Nanobody replacements against an MTTase N-terminal domain

The target is the MTTase N-terminal domain of tRNA-2-methylthio-N(6)-dimethylallyladenosine synthase from Christiangramia forsetii: RKLFIESYGCAMNFSDSEIVASILSKEGFNTTQNLEEADLVLVNTCSIREKAEQTVRKRLEKYNAVKRINPGMKVGVLGCMAERLKDKFLEEEKIVDLVVGPDAYKDLPNLINEVEE

The starting binder is a 124-residue nanobody (VHH): QVQLVESGGGLVQAGDSLRLACAASGITSDNYDMGWFRQAPGKEREYIARITVIDGRTYYADSVKGRYTISRDNAKNTAYLQMNSLKPEDTANYYCAAIVLKETPHFTIIKTYWGQGTQVTVSS

Modelled complex:
Amino acid sequence: RKLFIESYGCAMNFSDSEIVASILSKEGFNTTQNLEEADLVLVNTCSIREKAEQTVRKRLEKYNAVKRINPGMKVGVLGCMAERLKDKFLEEEKIVDLVVGPDAYKDLPNLINEVEE
Amino acid sequence: QVQLVESGGGLVQAGDSLRLACAASGITSDNYDMGWFRQAPGKEREYIARITVIDGRTYYADSVKGRYTISRDNAKNTAYLQMNSLKPEDTANYYCAAIVLKETPHFTIIKTYWGQGTQVTVSS
């Protein structure tokens, strides 16, 4: 399974993304730099800046376009911003399958399996 | 098995009103929203309105704000969309959605179920 992961907002998100990539690597995920190959897309973001929110929403539009070609692809939003933006994600054409705060990153393999079922 | 059945579509004239209904069955969670989307020929599916099951809050797309009202009858598991002052550009296939949330303080899983759609055609 292929993982595409990117981070926006603050420096702590980049460190958390390395932790997430390590957890998922142990569960058989390999990272890819090509979004069109991804089985799982994760975007890690911080909720403290309006510009970071706009950037994430533009990335979600891109993921939506890829998901129309690859409908098995799952999309997750990580980080503290994720819960604050949930209502806005629900207004879009439901491309977000999973929203995960930092305390649940250890559970990601199980959460992803549940989403894929 | 989740089933969503839309009804109330049809052909109307500009300025008319129309009321859509969506009956839901088979949803085992008590934490879900119901919503309406539409798709005009050659266009992407567009969000219209959403109502939460828990506290009944409503949300509307700017394109329909002030003209459409979403409501819900929890006893019947049915959502309604009242559409007023209809315009030819409102012509589309209207889809009901059930947005089932599995929420904890640490994560949310989002699963969306779709109805088959009901056609609304507004003539000038």
């Amino acid at each position: 399974r292929k993982l595409f992961i990117e981070s926006y907002g603050c420096a702590m998100n980049f460190s958390d993304s390395e932790i997430v990539a390590s957890i998922l690597s142990k569960e058989g995920f390999n990272t890819t730099q090509n979004l069109e190959e991804a089985d799982l897309v994760l975007v890690n973001t911080c909720s403290i800046r309006e510009k970071a929110e706009q950037t994430v929403r533009k990335r979600l539009e891109k993921y939506n376009a890829v998901k129309r070609i690859n409908p098995g692809m799952k999309v997750g939003v990580l980080g503290c911003m994720a819960e604050r933006l949930k209502d806005k994600f629900l207004e879009e054409e439901k491309i977000v399958d999973l929203v995960v705060g930092p305390d649940a990153y250890k559970d990601l393999p199980n959460l992803i399996n549940e989403v894929e079922e | 098995q989740v089933q969503l059945v839309e009804s109330g579509g049809g052909l109307v004239q500009a300025g008319d009103s129309l009321r859509l209904a969506c009956a839901a069955s088979g949803i085992t969670s008590d934490n879900y929203d119901m919503g309406w989307f539409r798709q005009a020929p050659g266009k992407e599916r567009e969000y219209i309105a959403r109502i939460t099951v828990i506290d009944g809050r409503t949300y509307y797309a700017d394109s329909v704000k002030g003209r459409y009202t979403i409501s819900r009858d929890n006893a019947k598991n049915t959502a309604y969309l009242q559409m007023n002052s209809l315009k030819p550009e409102d012509t589309a296939n209207y889809y009901c959605a059930a947005i089932v949330l599995k929420e904890t303080p640490h994560f949310t899983i989002i699963k969306t179920y779709w109805g088959q759609g009901t056609q609304v055609t507004v003539s000038s």

The site centres on the target's strand from Leu98 to Val100 and the helices and loops beside it. The binder's CDR3 lies along this strand, making backbone hydrogen bonds to target Asp97, Val99 and Gly101. Its side chains meet both nonpolar target residues, such as Leu111 and Val115, and charged ones, such as Lys86 and Glu114.

Numbering is sequential along each chain, with no antibody scheme. Every replacement is made in the binder, on the running best. All structures and binding effects here are computed rather than measured.

Trial 1. Binder Lys111, in CDR3, only grazes target Glu114 and Glu117. Is Lys111→Phe neutral for predicted binding? Result: No, it is strongly detrimental, and the starting design stays. The model finds no reliable placement for the variant. A positive charge may suit this acidic edge better than an aromatic ring does.

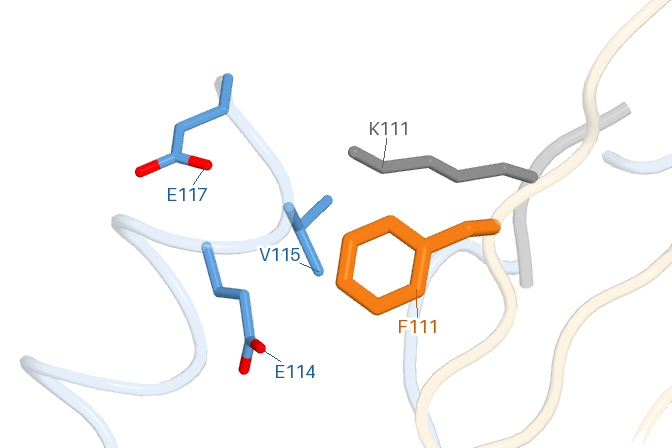
Lys111→Phe, with the old side chain in gray, the new one in orange, and target Glu114, Val115 and Glu117 in blue. Dashes in these pictures mark polar contacts in a single prediction; the text follows the consensus of the predictions, so the two can differ.

Trial 2. Binder Arg50, in CDR2, rests against target Leu90. In what direction, if any, would Arg50→Tyr move predicted binding? Result: Sharply downward, so arginine stays. The binder's position becomes uncertain. Target Asp87 and Glu91 lie nearby and probably favor a long, positive side chain.

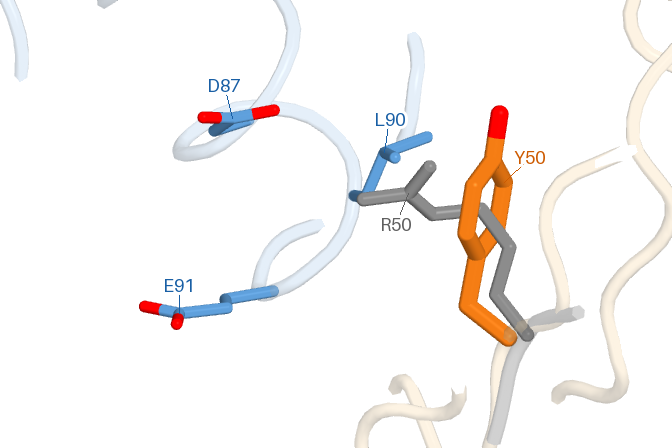
Arg50→Tyr beside target Asp87, Leu90 and Glu91.

Trial 3. Binder Lys111 still sits at the fringe of target Glu114 and Glu117. In the model, does Lys111→Leu tighten or loosen the complex? Result: It loosens the complex, and lysine is kept. No dependable pose emerges. Both a ring and a branched hydrocarbon fall short here, which suggests that the lysine's charge or polarity matters.

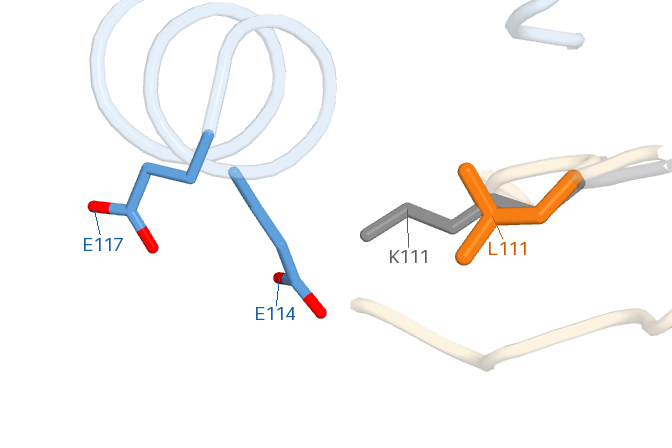
Lys111→Leu, laid onto the earlier design's pose, with target Glu114 and Glu117.

Trial 4. Binder Thr52, in CDR2, has no lasting target contact, while Thr108, in CDR3, touches target Lys86 and shares a backbone hydrogen bond with Val99. Are Thr52→Asp and Thr108→Tyr together neutral for predicted binding? Result: No, the pair is beneficial, and both enter the running best. Asp52 also lacks a steady contact. Tyr108 keeps the backbone bond and lies against target Met81, Lys86, Phe89 and Val99, while binder Arg50 gains packing and a salt bridge with target Glu91. The ring plausibly fills a largely nonpolar pocket, but this trial cannot separate the two replacements.

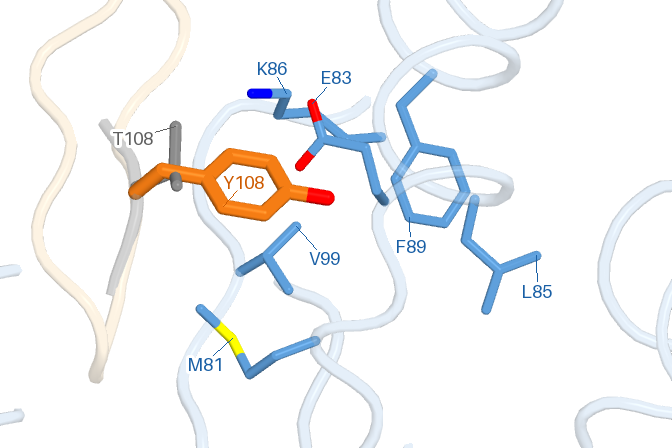
Thr108→Tyr among target Met81, Lys86, Phe89 and Val99.

Trial 5. Binder Tyr108 now contacts target Met81, Lys86, Phe89 and Val99. Which way, if any, would Tyr108→Glu move computed binding? Result: Far downward, and tyrosine remains. The model cannot place the variant with confidence. Although target Lys86 offers an opposite charge, burying a carboxylate among the nonpolar neighbors is probably too costly.

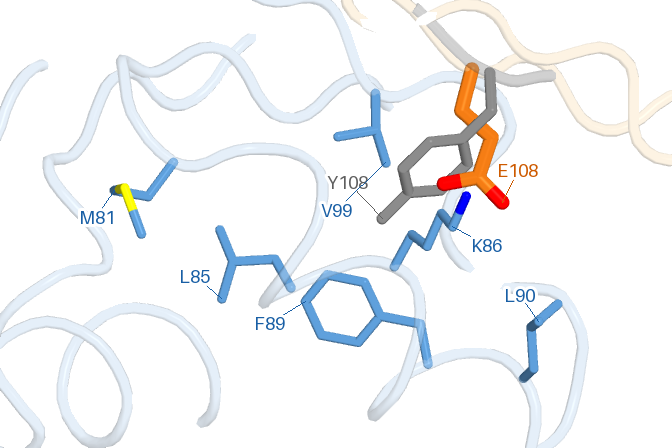
Tyr108→Glu with target Met81, Lys86, Phe89 and Val99.

Trial 6. Binder Tyr108 occupies that same pocket, and Ile110 touches target Leu90 while bonding to the backbone of Asp97. Do Tyr108→Trp and Ile110→Phe together tighten or loosen the modelled complex? Result: They loosen it greatly, and neither is kept. There is no trustworthy arrangement to inspect. Either larger side chain might crowd the paired backbones apart, so the loss cannot be assigned to one.

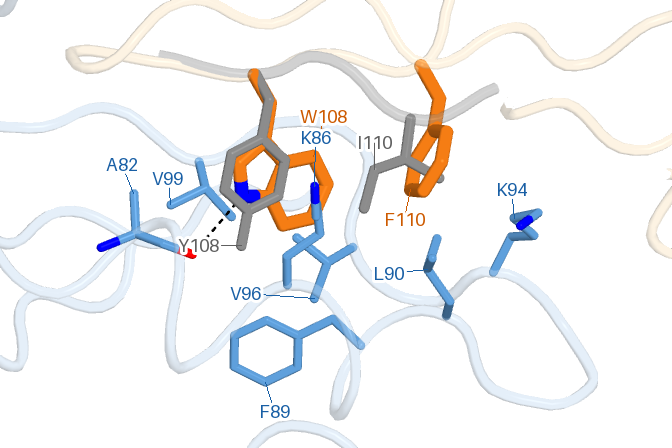
Tyr108→Trp and Ile110→Phe with target Lys86, Phe89, Leu90, Val96 and Val99.

Trial 7. Binder Ile109 lies against target Glu114 and Val115. Is Ile109→Trp neutral as far as predicted binding goes? Result: No, it is highly detrimental, so isoleucine stays. The model settles on no clear binding mode. The bulky indole may not fit against this target helix.

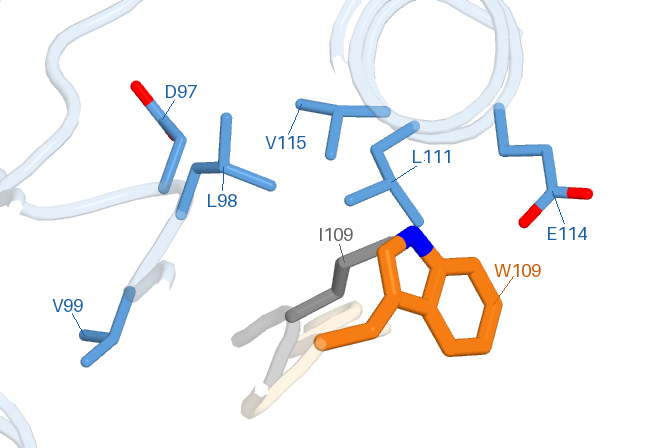
Ile109→Trp near target Leu98, Leu111, Glu114 and Val115.

Trial 8. The ring of binder Tyr108 sits among target Met81, Lys86, Phe89 and Val99. In what direction, if any, would Tyr108→Asp move predicted binding? Result: Steeply downward, leaving the running best unchanged. The placement is again unreliable. Aspartate likely shares glutamate's cost of burying a charge, while filling even less space.

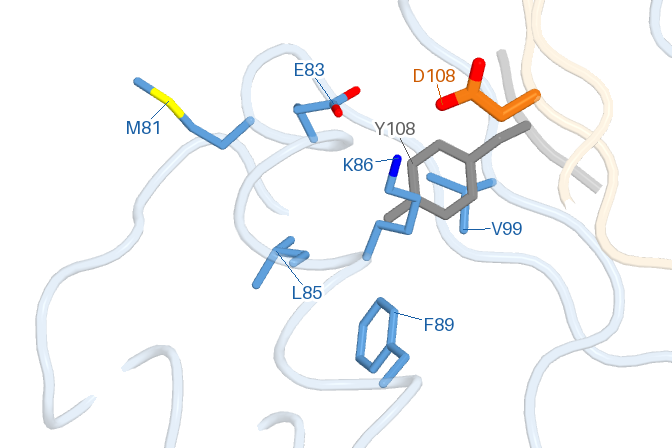
Tyr108→Asp with target Met81, Glu83, Lys86, Phe89 and Val99.

Trial 9. Binder Phe107 presses against target Val100 and Leu111. In the model, does Phe107→Tyr tighten or loosen the complex? Result: It tightens the complex greatly and joins the running best. Tyr107 keeps both contacts and adds target Ala104, while binder Ile110 now reaches target Phe89. The hydroxyl seems to extend the ring's reach without disturbing its fit. No new hydrogen bond appears, and the contacts only partly explain so large a gain.

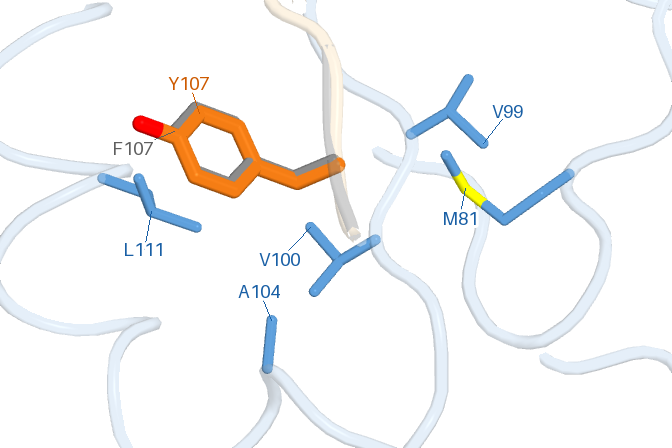
Phe107→Tyr with target Val100, Ala104 and Leu111.

Trial 10. Binder Ile110 touches target Phe89 and Leu90 and pairs with the backbone of Asp97. Is Ile110→Leu a neutral change for computed binding? Result: No, it is severely detrimental, and isoleucine is retained. Without a credible pose, contacts cannot explain the loss. The two residues are isomers, so shape may matter: isoleucine branches next to the backbone, which favors an extended strand.

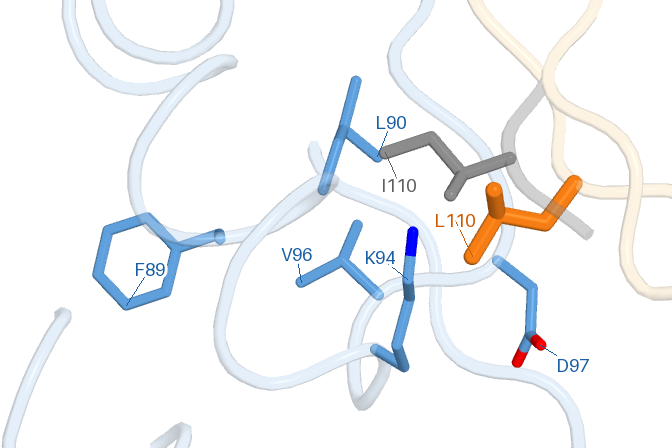
Ile110→Leu beside target Phe89, Leu90, Val96 and Asp97.

Trial 11. Binder His106 touches target Asp103 and bonds to the backbone of Gly101, while binder Tyr108 contacts target Met81, Lys86, Phe89 and Val99. Which way, if any, would His106→Gly with Tyr108→Thr move predicted binding? Result: Far downward, and both are dropped. Both positions keep their backbone bonds but lose their packing. Binder Glu103 and Ile110 stop packing against target Lys86 and Phe89, respectively, and binder Thr112 loses a hydrogen bond to target Lys94, though binder Glu44 gains packing with target Arg68. Backbone pairing alone appears insufficient, but each replacement's share of the loss is unknown.

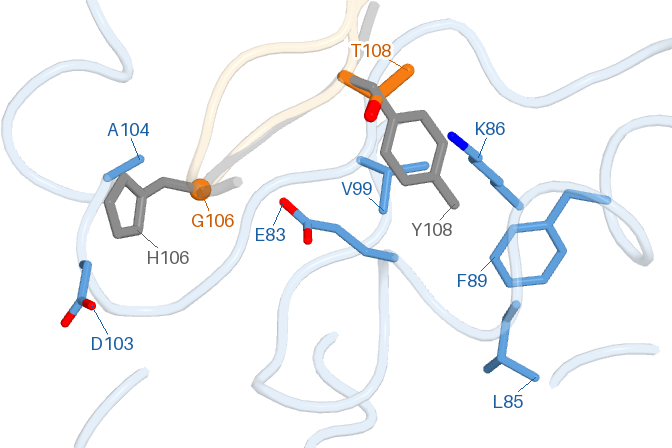
His106→Gly and Tyr108→Thr with target Lys86, Phe89, Val99 and Asp103.

Trial 12. Binder Tyr108 spans target Met81, Lys86, Phe89 and Val99. Does Tyr108→Leu tighten or loosen the modelled complex? Result: It loosens it greatly, so tyrosine stays. Leu108 keeps only the backbone bond and packing with target Val99. New contacts from binder Leu101 to target Leu90 and binder Ile109 to target Leu98 do not compensate. Being nonpolar is apparently not enough without the ring's reach.

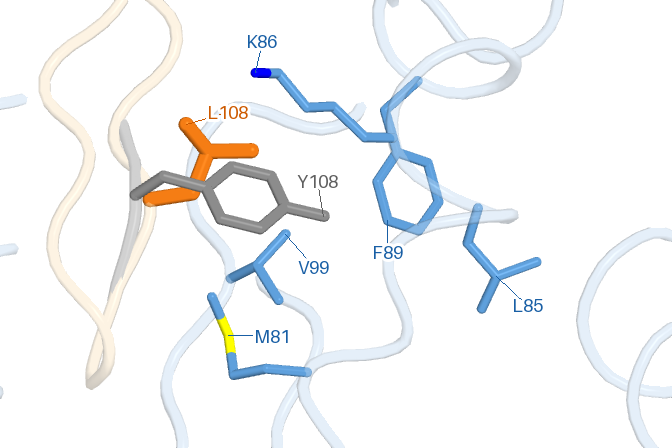
Tyr108→Leu among target Met81, Lys86, Phe89 and Val99.

Trial 13. Binder Tyr108 holds the same pocket as in trial 5, but its neighbor in the chain is now Tyr107. Is Tyr108→Glu neutral for predicted binding in this setting? Result: No, it is again strongly detrimental and is discarded. No well-defined complex emerges. The improved neighbor does not seem to offset a charge in place of the ring.

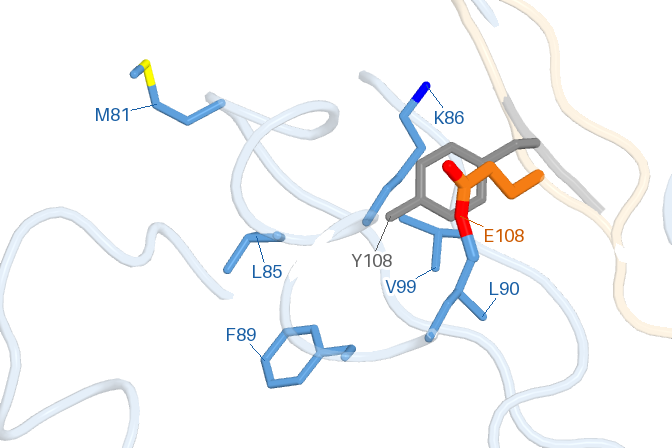
Tyr108→Glu beside target Met81, Lys86, Phe89 and Val99.

Trial 14. Binder Asp33, in CDR1, makes only glancing contact with target Leu90. In what direction, if any, would Asp33→His move predicted binding? Result: Upward, and it enters the running best. His33 and binder Leu101 both settle against target Leu90. Binder Glu103 loses its packing with target Lys86 but also escapes the like charge of target Glu83. A mostly uncharged ring probably covers leucine better than a carboxylate does.

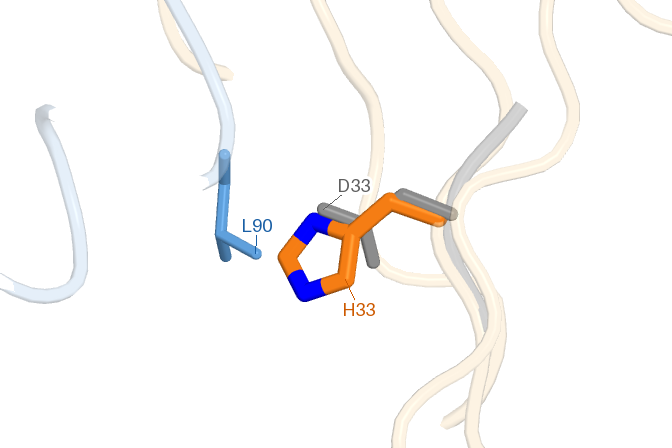
Asp33→His next to target Leu90.

Trial 15. Binder Arg50 now forms salt bridges with target Asp87 and Glu91 and lies along Leu90 and Glu91. In the model, does Arg50→Asn tighten or loosen the complex? Result: It loosens the complex severely, and arginine is kept. The variant's position is unresolved. Like tyrosine, asparagine has no positive charge for the two acids, a likely reason both fare badly.

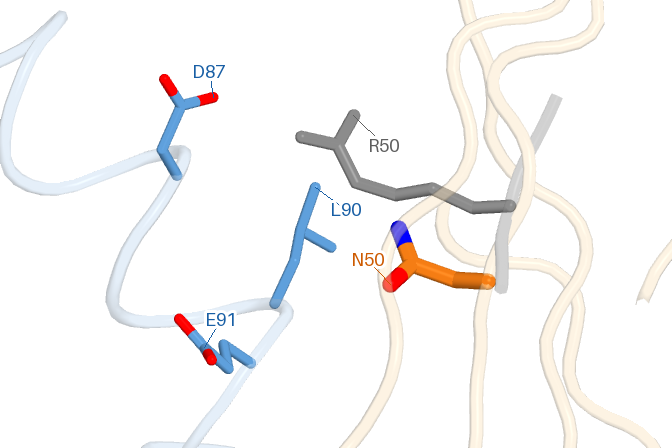
Arg50→Asn with target Asp87, Leu90 and Glu91.

Trial 16. Binder Tyr108 still meets target Met81, Lys86, Phe89 and Val99. Is Tyr108→Ile neutral for predicted binding? Result: No, it is detrimental, and the running best stands. Ile108 keeps the backbone bond but packs only against target Lys86. Binder Tyr107 also loses target Ala104, and binder Ile110 loses target Leu90. The drop is milder than with leucine, perhaps because isoleucine suits a strand, though it cannot cover the pocket.

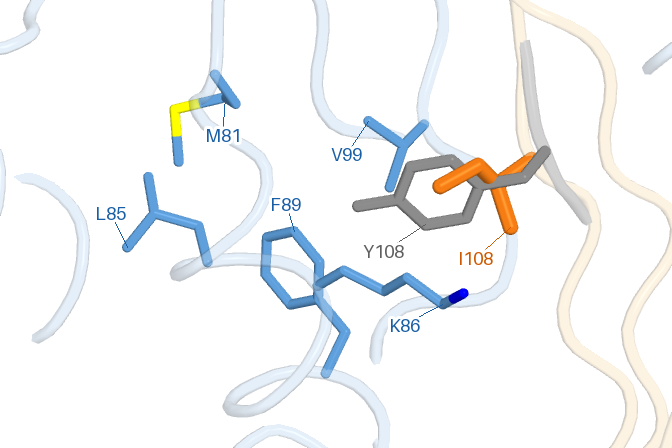
Tyr108→Ile among target Met81, Lys86, Phe89 and Val99.

The overall best is the design from trial 14, carrying Asp33→His, Thr52→Asp, Phe107→Tyr and Thr108→Tyr. Its interface is modelled with confidence, and it is predicted to bind far better than the start.

Its sequence is: QVQLVESGGGLVQAGDSLRLACAASGITSDNYHMGWFRQAPGKEREYIARIDVIDGRTYYADSVKGRYTISRDNAKNTAYLQMNSLKPEDTANYYCAAIVLKETPHYYIIKTYWGQGTQVTVSS

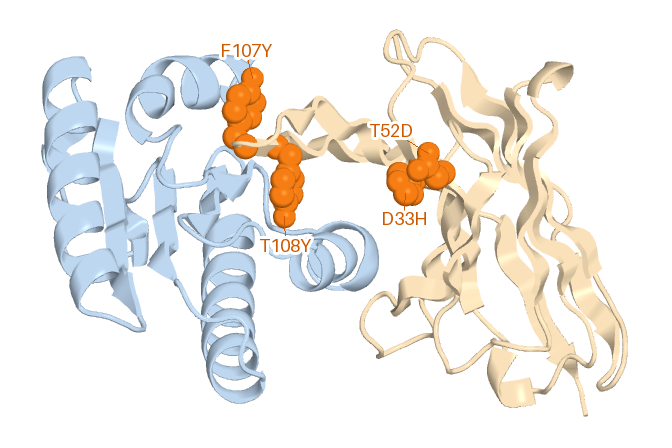
The whole final complex, with the target in pale blue, the binder in pale orange, and the side chains that differ from the start as orange spheres.

What does this target want from a binder? The predictions favor an extended CDR3 whose positions 106, 108 and 110 pair with the backbone of target Gly101, Val99 and Asp97. They favor tyrosine at binder position 107, against target Val100, Ala104 and Leu111, and at 108, across target Met81, Lys86, Phe89 and Val99. Isoleucine is preferred at binder positions 109 and 110 over the alternatives tried.

Around that core, the model favors binder His33 over target Leu90, binder Arg50 bridging target Asp87 and Glu91, and binder Lys111 near target Glu114 and Glu117. Binder Asp52 is carried along with no demonstrated role of its own.

The predictions disfavor acidic or smaller aliphatic side chains at binder position 108, tryptophan at 109, leucine at 110, and loss of the positive charge at 50 or 111. They also disfavor enlarging 108 and 110 together, or trimming 106 and 108 together.